Side-chain changes in a nanobody directed at a SprT-like protein

The target, the SprT-like protein of Lactiplantibacillus plantarum: MTDLELQQLVATISMHDFHRPFQHRAYFNARLRTTGGRYQLASHDIDINPKMLTDFDEATLIGVIKHELCHYHLHLTKRGYRHRDADFKRLLAQVGGSRYAPAPKQATARPYRYIYECQRCGRRYYRKRRMDTRRYTCGRCQGPIKLV

The starting binder, a nanobody of 125 residues: EVQLVESGGGVVQPGRSLRLSCAASGFPFLLYAMHWVRQAPGKGLEWIGNIGILGNANYNPSLKSLVTISRDDSTNTLYLQMNSLRAEDTAIYYCARDREPYSNLFPRNLDFASWGKGTLVTVSS

Predicted complex (target, then binder):
Amino acid sequence: MTDLELQQLVATISMHDFHRPFQHRAYFNARLRTTGGRYQLASHDIDINPKMLTDFDEATLIGVIKHELCHYHLHLTKRGYRHRDADFKRLLAQVGGSRYAPAPKQATARPYRYIYECQRCGRRYYRKRRMDTRRYTCGRCQGPIKLV
Amino acid sequence: EVQLVESGGGVVQPGRSLRLSCAASGFPFLLYAMHWVRQAPGKGLEWIGNIGILGNANYNPSLKSLVTISRDDSTNTLYLQMNSLRAEDTAIYYCARDREPYSNLFPRNLDFASWGKGTLVTVSS
Repeated sequence: MTDLELQQLVATISMHDFHRPFQHRAYFNARLRTTGGRYQLASHDIDINPKMLTDFDEATLIGVIKHELCHYHLHLTKRGYRHRDADFKRLLAQVGGSRYAPAPKQATARPYRYIYECQRCGRRYYRKRRMDTRRYTCGRCQGPIKLV
Repeated sequence: EVQLVESGGGVVQPGRSLRLSCAASGFPFLLYAMHWVRQAPGKGLEWIGNIGILGNANYNPSLKSLVTISRDDSTNTLYLQMNSLRAEDTAIYYCARDREPYSNLFPRNLDFASWGKGTLVTVSS
């Protein structure tokens, strides 16, 4: 995924889940070491740790994007945009964003209570709620998935 | 309203290649995993493959060397490239949309939320 593709993804999520346009820059920043993403207060840009593409599933990347968009939209509309603010907590819950941006490797944040693993190919799926494994199989190989 | 319209089907000789298209409208195409499914005469549905929102494609292992799935999010179009076509590839080809945005799971029994009407591919000499 390129920076242009990330820009398009962030803009589409902003319109779909927040009903407001994203008007600043989104890009990958490999220098992010301890966070999955960042909203920059001065520039209003969002940068994403590229390890969100490689170390986690798609749901994690989307959750981090939504988390940063909560900061973005609340900050620009002069609302409570910090993690502890009631406005932030309400908006994050409404859009289904990650409460904490996961750190790459050895993440200590607990944005996901459940980890499922494909028994055939080993692909992992991270969820906040239990999924119905009778209705779903691995999206990569169709193998059975089990809670780890 | 969600619409999926397949095109590019027709009669083709064995050994040839064919590219099918699926034009999507009425939903934010970029946010959905998209699937190709086929049904040969007198047979059940056979999943061909999918492509996720990050552009990652997954294939039915029996077809992996014969097909390529791609998407163009600027034109809301899903593609299926088929190569070295054989008589057993004669089928109605459908595109399908996953149930939820951002999904990366495979629904059992091909229980997708939206389907196109299909395009017929006939491989015959």

The site has two parts. Target helices bearing T12, H16, D17, E58 and I62 meet the binder's CDR1 and CDR2 loops and Y102 of CDR3, while a target loop from M131 to Q142 runs alongside the later part of CDR3. Numbering is sequential along each chain and follows no antibody scheme. None of these binders has been made or assayed, and all structures and binding effects are predictions. Each candidate carries swaps in the template, the best design so far.

The first candidate combines N58H and R108T. N58 hydrogen-bonds to the backbone of target G139 and touches R140, while R108 lies along target T133 to T137. Predicted binding after these swaps remains comparable, and the template stands. H58 keeps the bond and T108 still engages the target loop's backbone, suggesting that arginine is dispensable here.

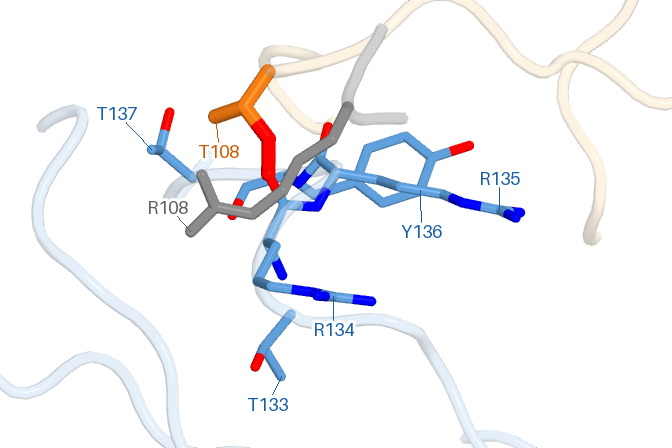
R108T beside target T133 to T137, with the old side chain gray, the new one orange and target residues blue. In every panel, a dashed line is a polar contact in that particular model; the text goes by what most predictions agree on, which may be fewer bonds.

The second candidate carries P28T, N104T and F106M. P28 rests on target H16, N104 hydrogen-bonds to target D57, E58 and R127, and F106 pairs its backbone with target T137. This variant shows essentially no change in computed affinity and is set aside. T104 keeps the bond to target R127, and M106 keeps the pairing, as suits a main-chain interaction.

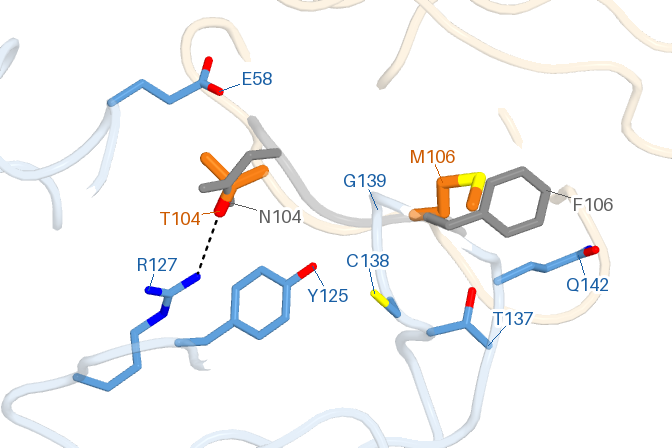
F106M and N104T with target E58, Y125, R127, T137 and Q142.

Next come R99K, E100D and N109D. R99 sits near the like-charged target R135, and the other two have no steady target contact. As a result of these swaps, much predicted affinity is lost. The binder can no longer be placed reliably. The contacts do not explain this, though CDR3 may change shape.

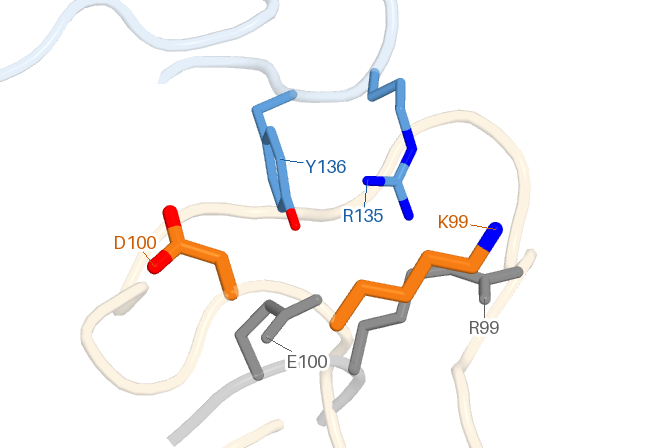
R99K and E100D with target R135 and Y136.

In CDR2, I53N, L54Y and N56W arrive together. I53 touches target I62, L54 lies against target M1, E58 and L61, and N56 hydrogen-bonds to target E58. The outcome is a large loss of predicted binding, with no dependable pose. Added bulk and a lost aliphatic contact could both spoil the fit against the helices.

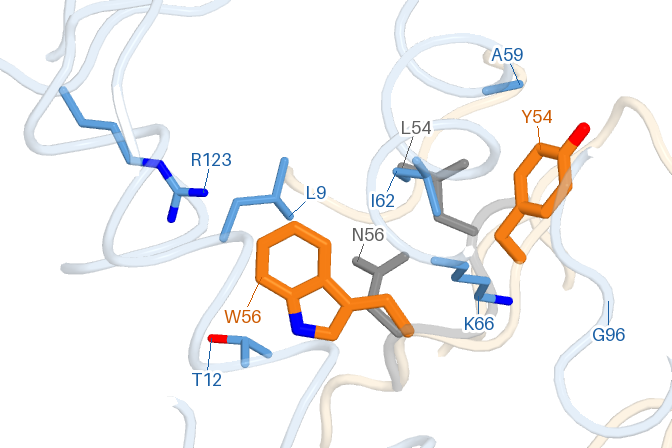
L54Y and N56W, with the template overlaid on the candidate's pose, near target L9, T12, I62 and K66.

Y102G replaces a CDR3 tyrosine that lies against target I13, I62 and K66 and hydrogen-bonds to D17. The swap severely compromises predicted affinity. No convincing pose remains, which suggests that the ring and its hydroxyl anchor the binder between the target helices.

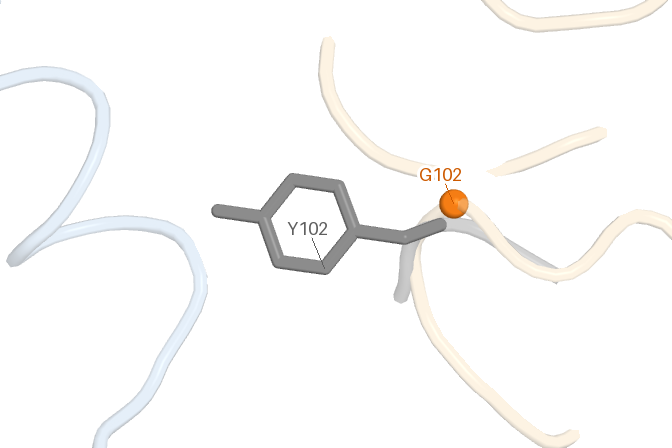
Y102G, with the template overlaid on the candidate's pose.

N104G replaces the amide that bonds to target D57, E58 and R127 and rests on Y125. Predicted binding after this swap deteriorates. Glycine only grazes target E58, Y125 and G139, so the likely cost is a polar link between the two parts of the site.

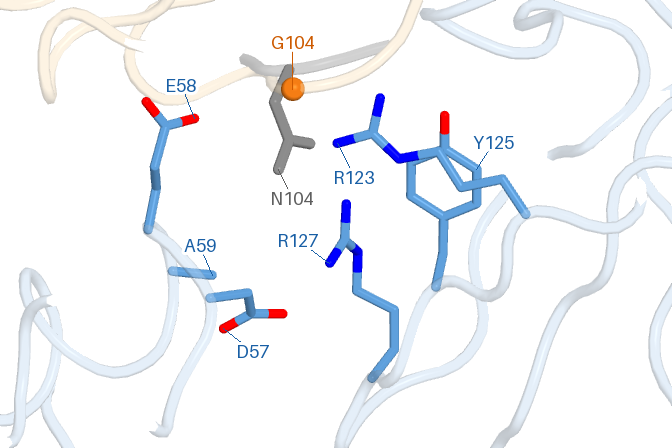
N104G with target D57, E58, Y125 and R127.

Another CDR3 candidate joins L105V, R108Q and D111Q. L105 nestles against target Y125, M131 and Y136, R108 follows the target loop, and D111 forms a salt bridge with target R135. Modelled against the target, the variant has about the same affinity and is not adopted. V105 reaches the same residues, Q108 keeps the backbone pairing with target R135, and Q111 hydrogen-bonds to that arginine, so each plausibly covers the old role.

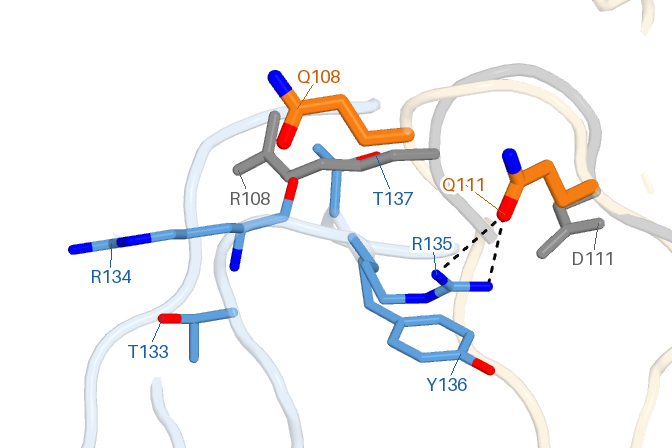
R108Q and D111Q with target T133 to T137.

R108E reverses the charge of the residue bonded to the backbone of target T133, R134 and R135. As a result, predicted affinity is lost. The binder shifts, and E108 forms salt bridges with target R123 and R140, which apparently do not repay the loss of its original hold on the loop.

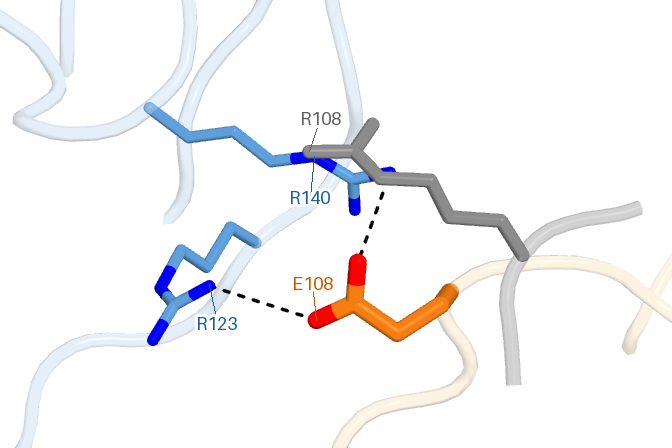
R108E, with the template overlaid on the candidate's pose, near target R123 and R140.

N58Y and N104Y replace two asparagines, the first bonded to target G139 and the second to target D57, E58 and R127. The outcome is a loss of computed binding. Y58 leans on target R140 and Y104 on target E58 without those hydrogen bonds, so ring contact seems a poor substitute at one or both positions.

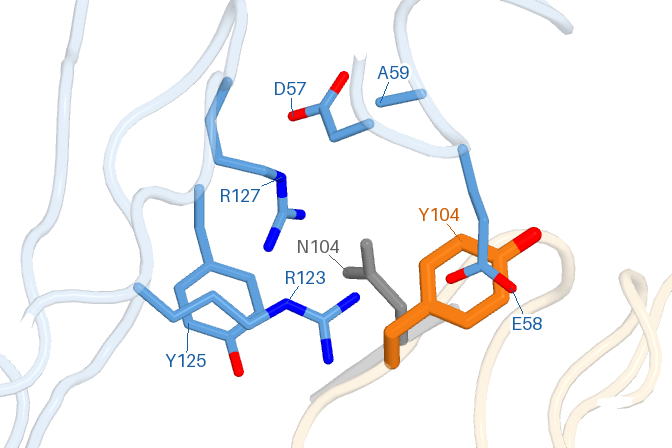
N104Y with target D57, E58, Y125 and R127.

P28T, now alone, changes the CDR1 proline resting on target H16. The swap boosts predicted affinity, and this candidate becomes the template. T28 touches the same histidine, so the local contacts do not explain the gain. Elsewhere, binder N50 bonds to target G139 and binder L105 reaches target C138 and I145, perhaps through a small resettling.

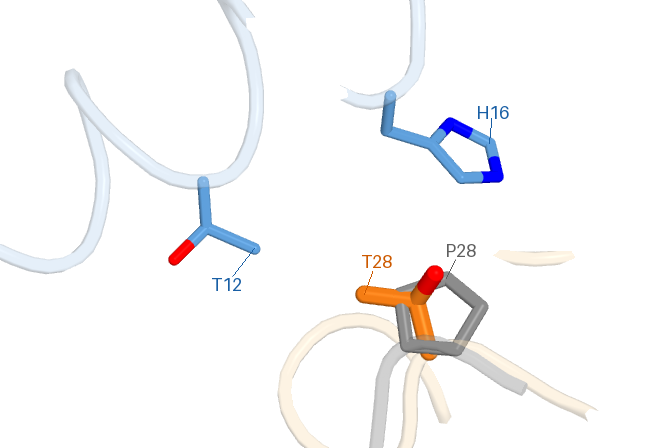
P28T with target T12 and H16.

The next candidate combines the reversion T28P with E100D and F106I. T28 touches target H16, E100 has no steady partner, and F106 pairs with target T137 and touches G139. Predicted binding after these swaps improves, and all three enter the template. I106 keeps the pairing and fits against target C138, G139 and Q142, while P28 and D100 add no contacts. Isoleucine is thus a plausible contributor, though its effect is not isolated.

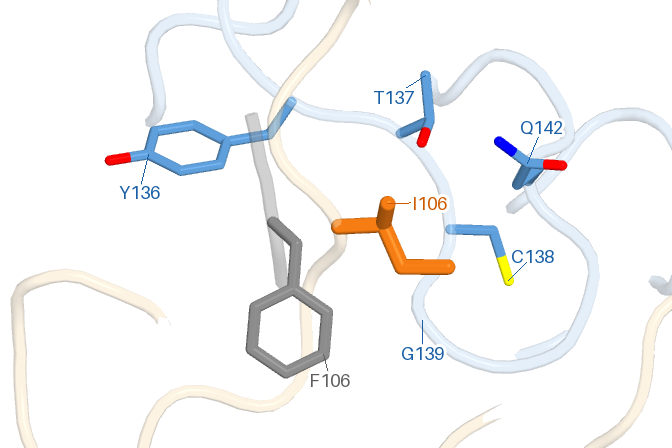
F106I with target Y136 to G139 and Q142.

N104T, on its own, alters a residue that in this template rests on target Y125 and bonds to R127. The variant shows a loss in modelled affinity. T104 makes only a backbone hydrogen bond to target Y125. Threonine may hold target R127 less reliably, and the accompanying swaps may have masked that cost in the second candidate.

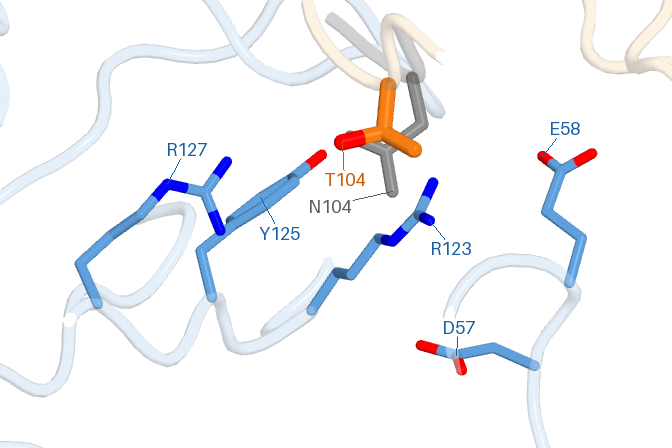
N104T with target D57, E58, Y125 and R127.

L54Y and Y59K fall in CDR2, where L54 sits against target L53, E58 and L61 and Y59 brushes target R140. As a result of the pair, predicted affinity falls steeply, and the binder has no reliable placement. Both candidates containing L54Y fare this way, hinting that the ring fits poorly, although neither tests it alone.

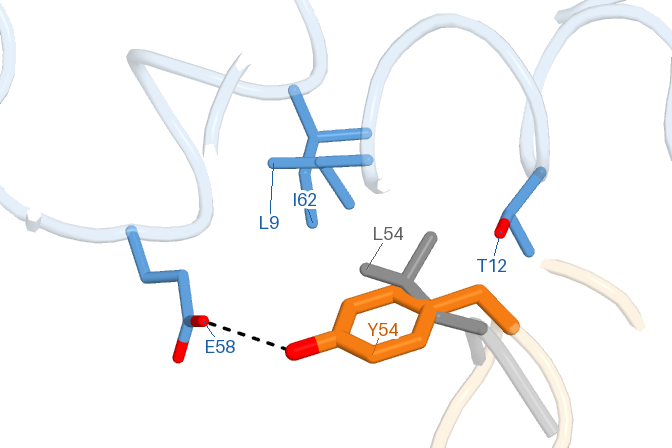
L54Y, with the template overlaid on the candidate's pose, near target L9, T12, E58 and I62.

D98N and S103N change CDR3 residues that only graze target Y136 and E58, respectively. The outcome is a slight gain in predicted binding, and both are carried forward. Each asparagine lightly touches target Y136, and binder P107 settles against that ring, possibly reflecting a subtle adjustment of CDR3.

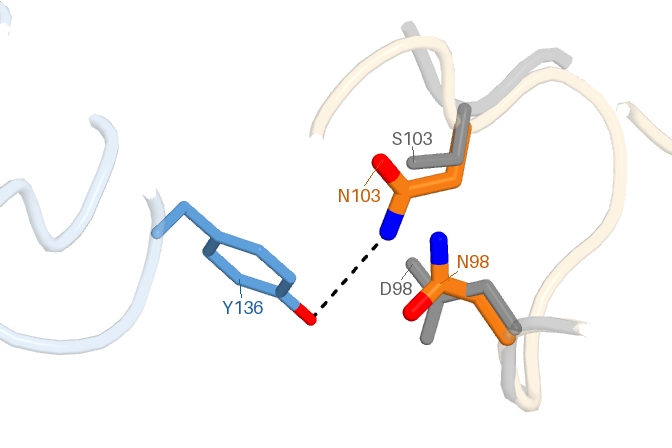
S103N and D98N with target Y136.

N98Q is then paired with I106F. N98 skims target Y136, and I106 contacts target C138, G139 and Q142. The swaps compromise predicted affinity. Q98 has no steady contact, and F106 keeps the backbone pairing but loses target C138 and G139. This fits a preference for isoleucine without proving it.

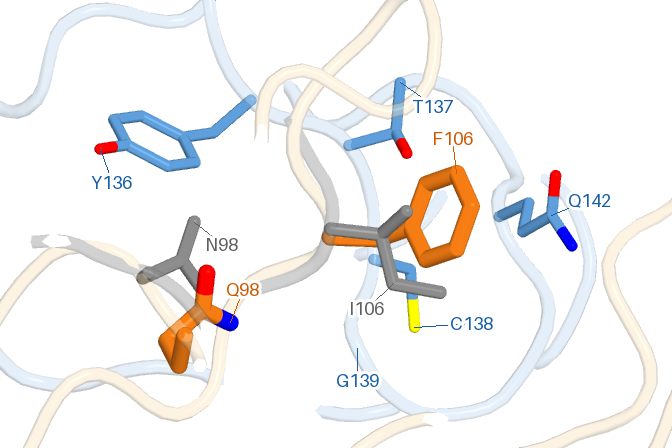
I106F and N98Q with target Y136 to G139 and Q142.

L31Y enlarges a CDR1 residue lying on target T12 and H16. Expected binding after the swap remains comparable, so the template keeps leucine. Y31 hydrogen-bonds to target D17 and reaches I62 and K66, but binder P28 and I53 lose their contacts with target H16 and I62. The gains and losses may cancel.

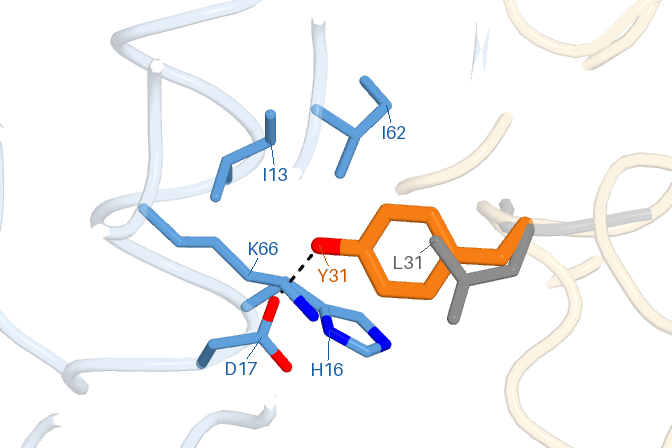
L31Y, with the template overlaid on the candidate's pose, near target H16, D17, I62 and K66.

N103S and N109G replace one residue that brushes target Y136 and another with no steady partner. This variant shows a loss in computed affinity. Neither new residue holds the target, and binder P107 leaves target Y136, which again suggests an effect on CDR3 shape.

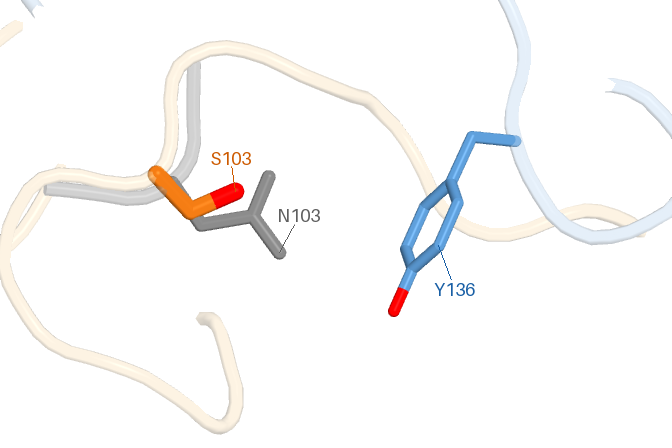
N103S with target Y136.

I53F and I106V exchange two isoleucines, the first on target I62 and the second on target C138, G139 and Q142. As a result, predicted affinity is lost. F53 adds contact with target E58, whereas V106 keeps the backbone pairing but gives up target C138 and G139. Valine may be too short, although the ring at 53 could also be responsible.

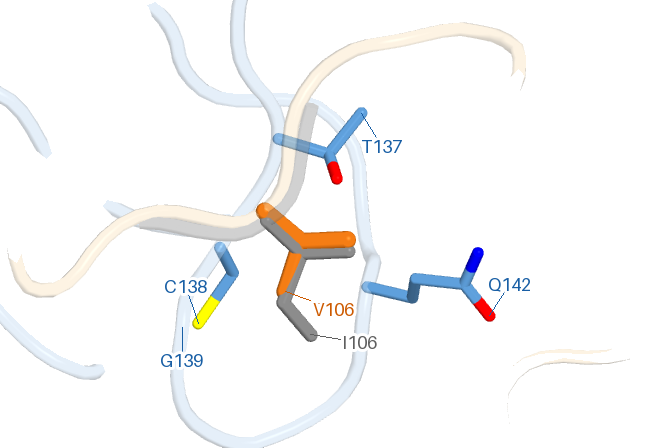
I106V with target T137, C138, G139 and Q142.

The best design overall carries D98N, E100D, S103N and F106I: EVQLVESGGGVVQPGRSLRLSCAASGFPFLLYAMHWVRQAPGKGLEWIGNIGILGNANYNPSLKSLVTISRDDSTNTLYLQMNSLRAEDTAIYYCARNRDPYNNLIPRNLDFASWGKGTLVTVSS

It is predicted to bind far better than the starting nanobody, with moderate confidence in the modelled interface.

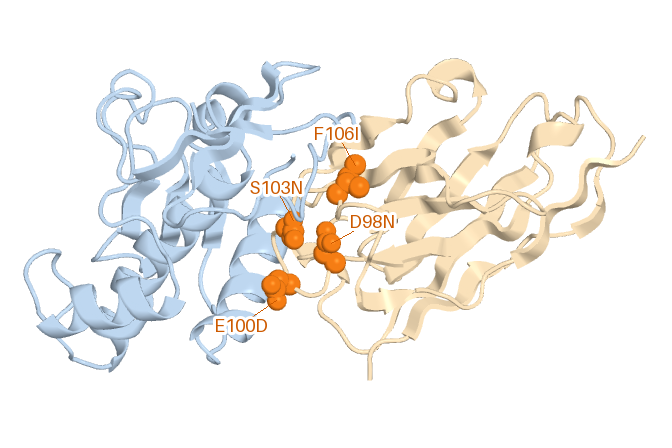
The final complex, with the target pale blue, the binder pale orange and side chains that differ from the start as orange spheres.

Against the target helices, the predictions favor tyrosine at binder position 102, offering a ring to target I13 and I62 and a hydrogen bond to D17. Aliphatic residues at binder positions 30, 31, 53 and 54 complete this face, with tyrosine tolerated at 31. At 104, asparagine does best among the residues tried, probably because its amide can both donate and accept hydrogen bonds between target D57 and R127.

Along the target loop, the predictions favor backbone pairing from binder positions 106 and 108 to target T137 and R135, with an aliphatic residue at 105 against target Y125, M131 and Y136. Isoleucine at 106, aspartate at 100 and asparagines at 98 and 103 are supported only in combination. The predictions argue against glycine at 102, glycine or threonine at 104 and glutamate at 108, and more tentatively against new aromatic bulk in CDR2. Even CDR3 positions with little target contact call for care, since swaps there accompany both gains and large losses in predicted binding.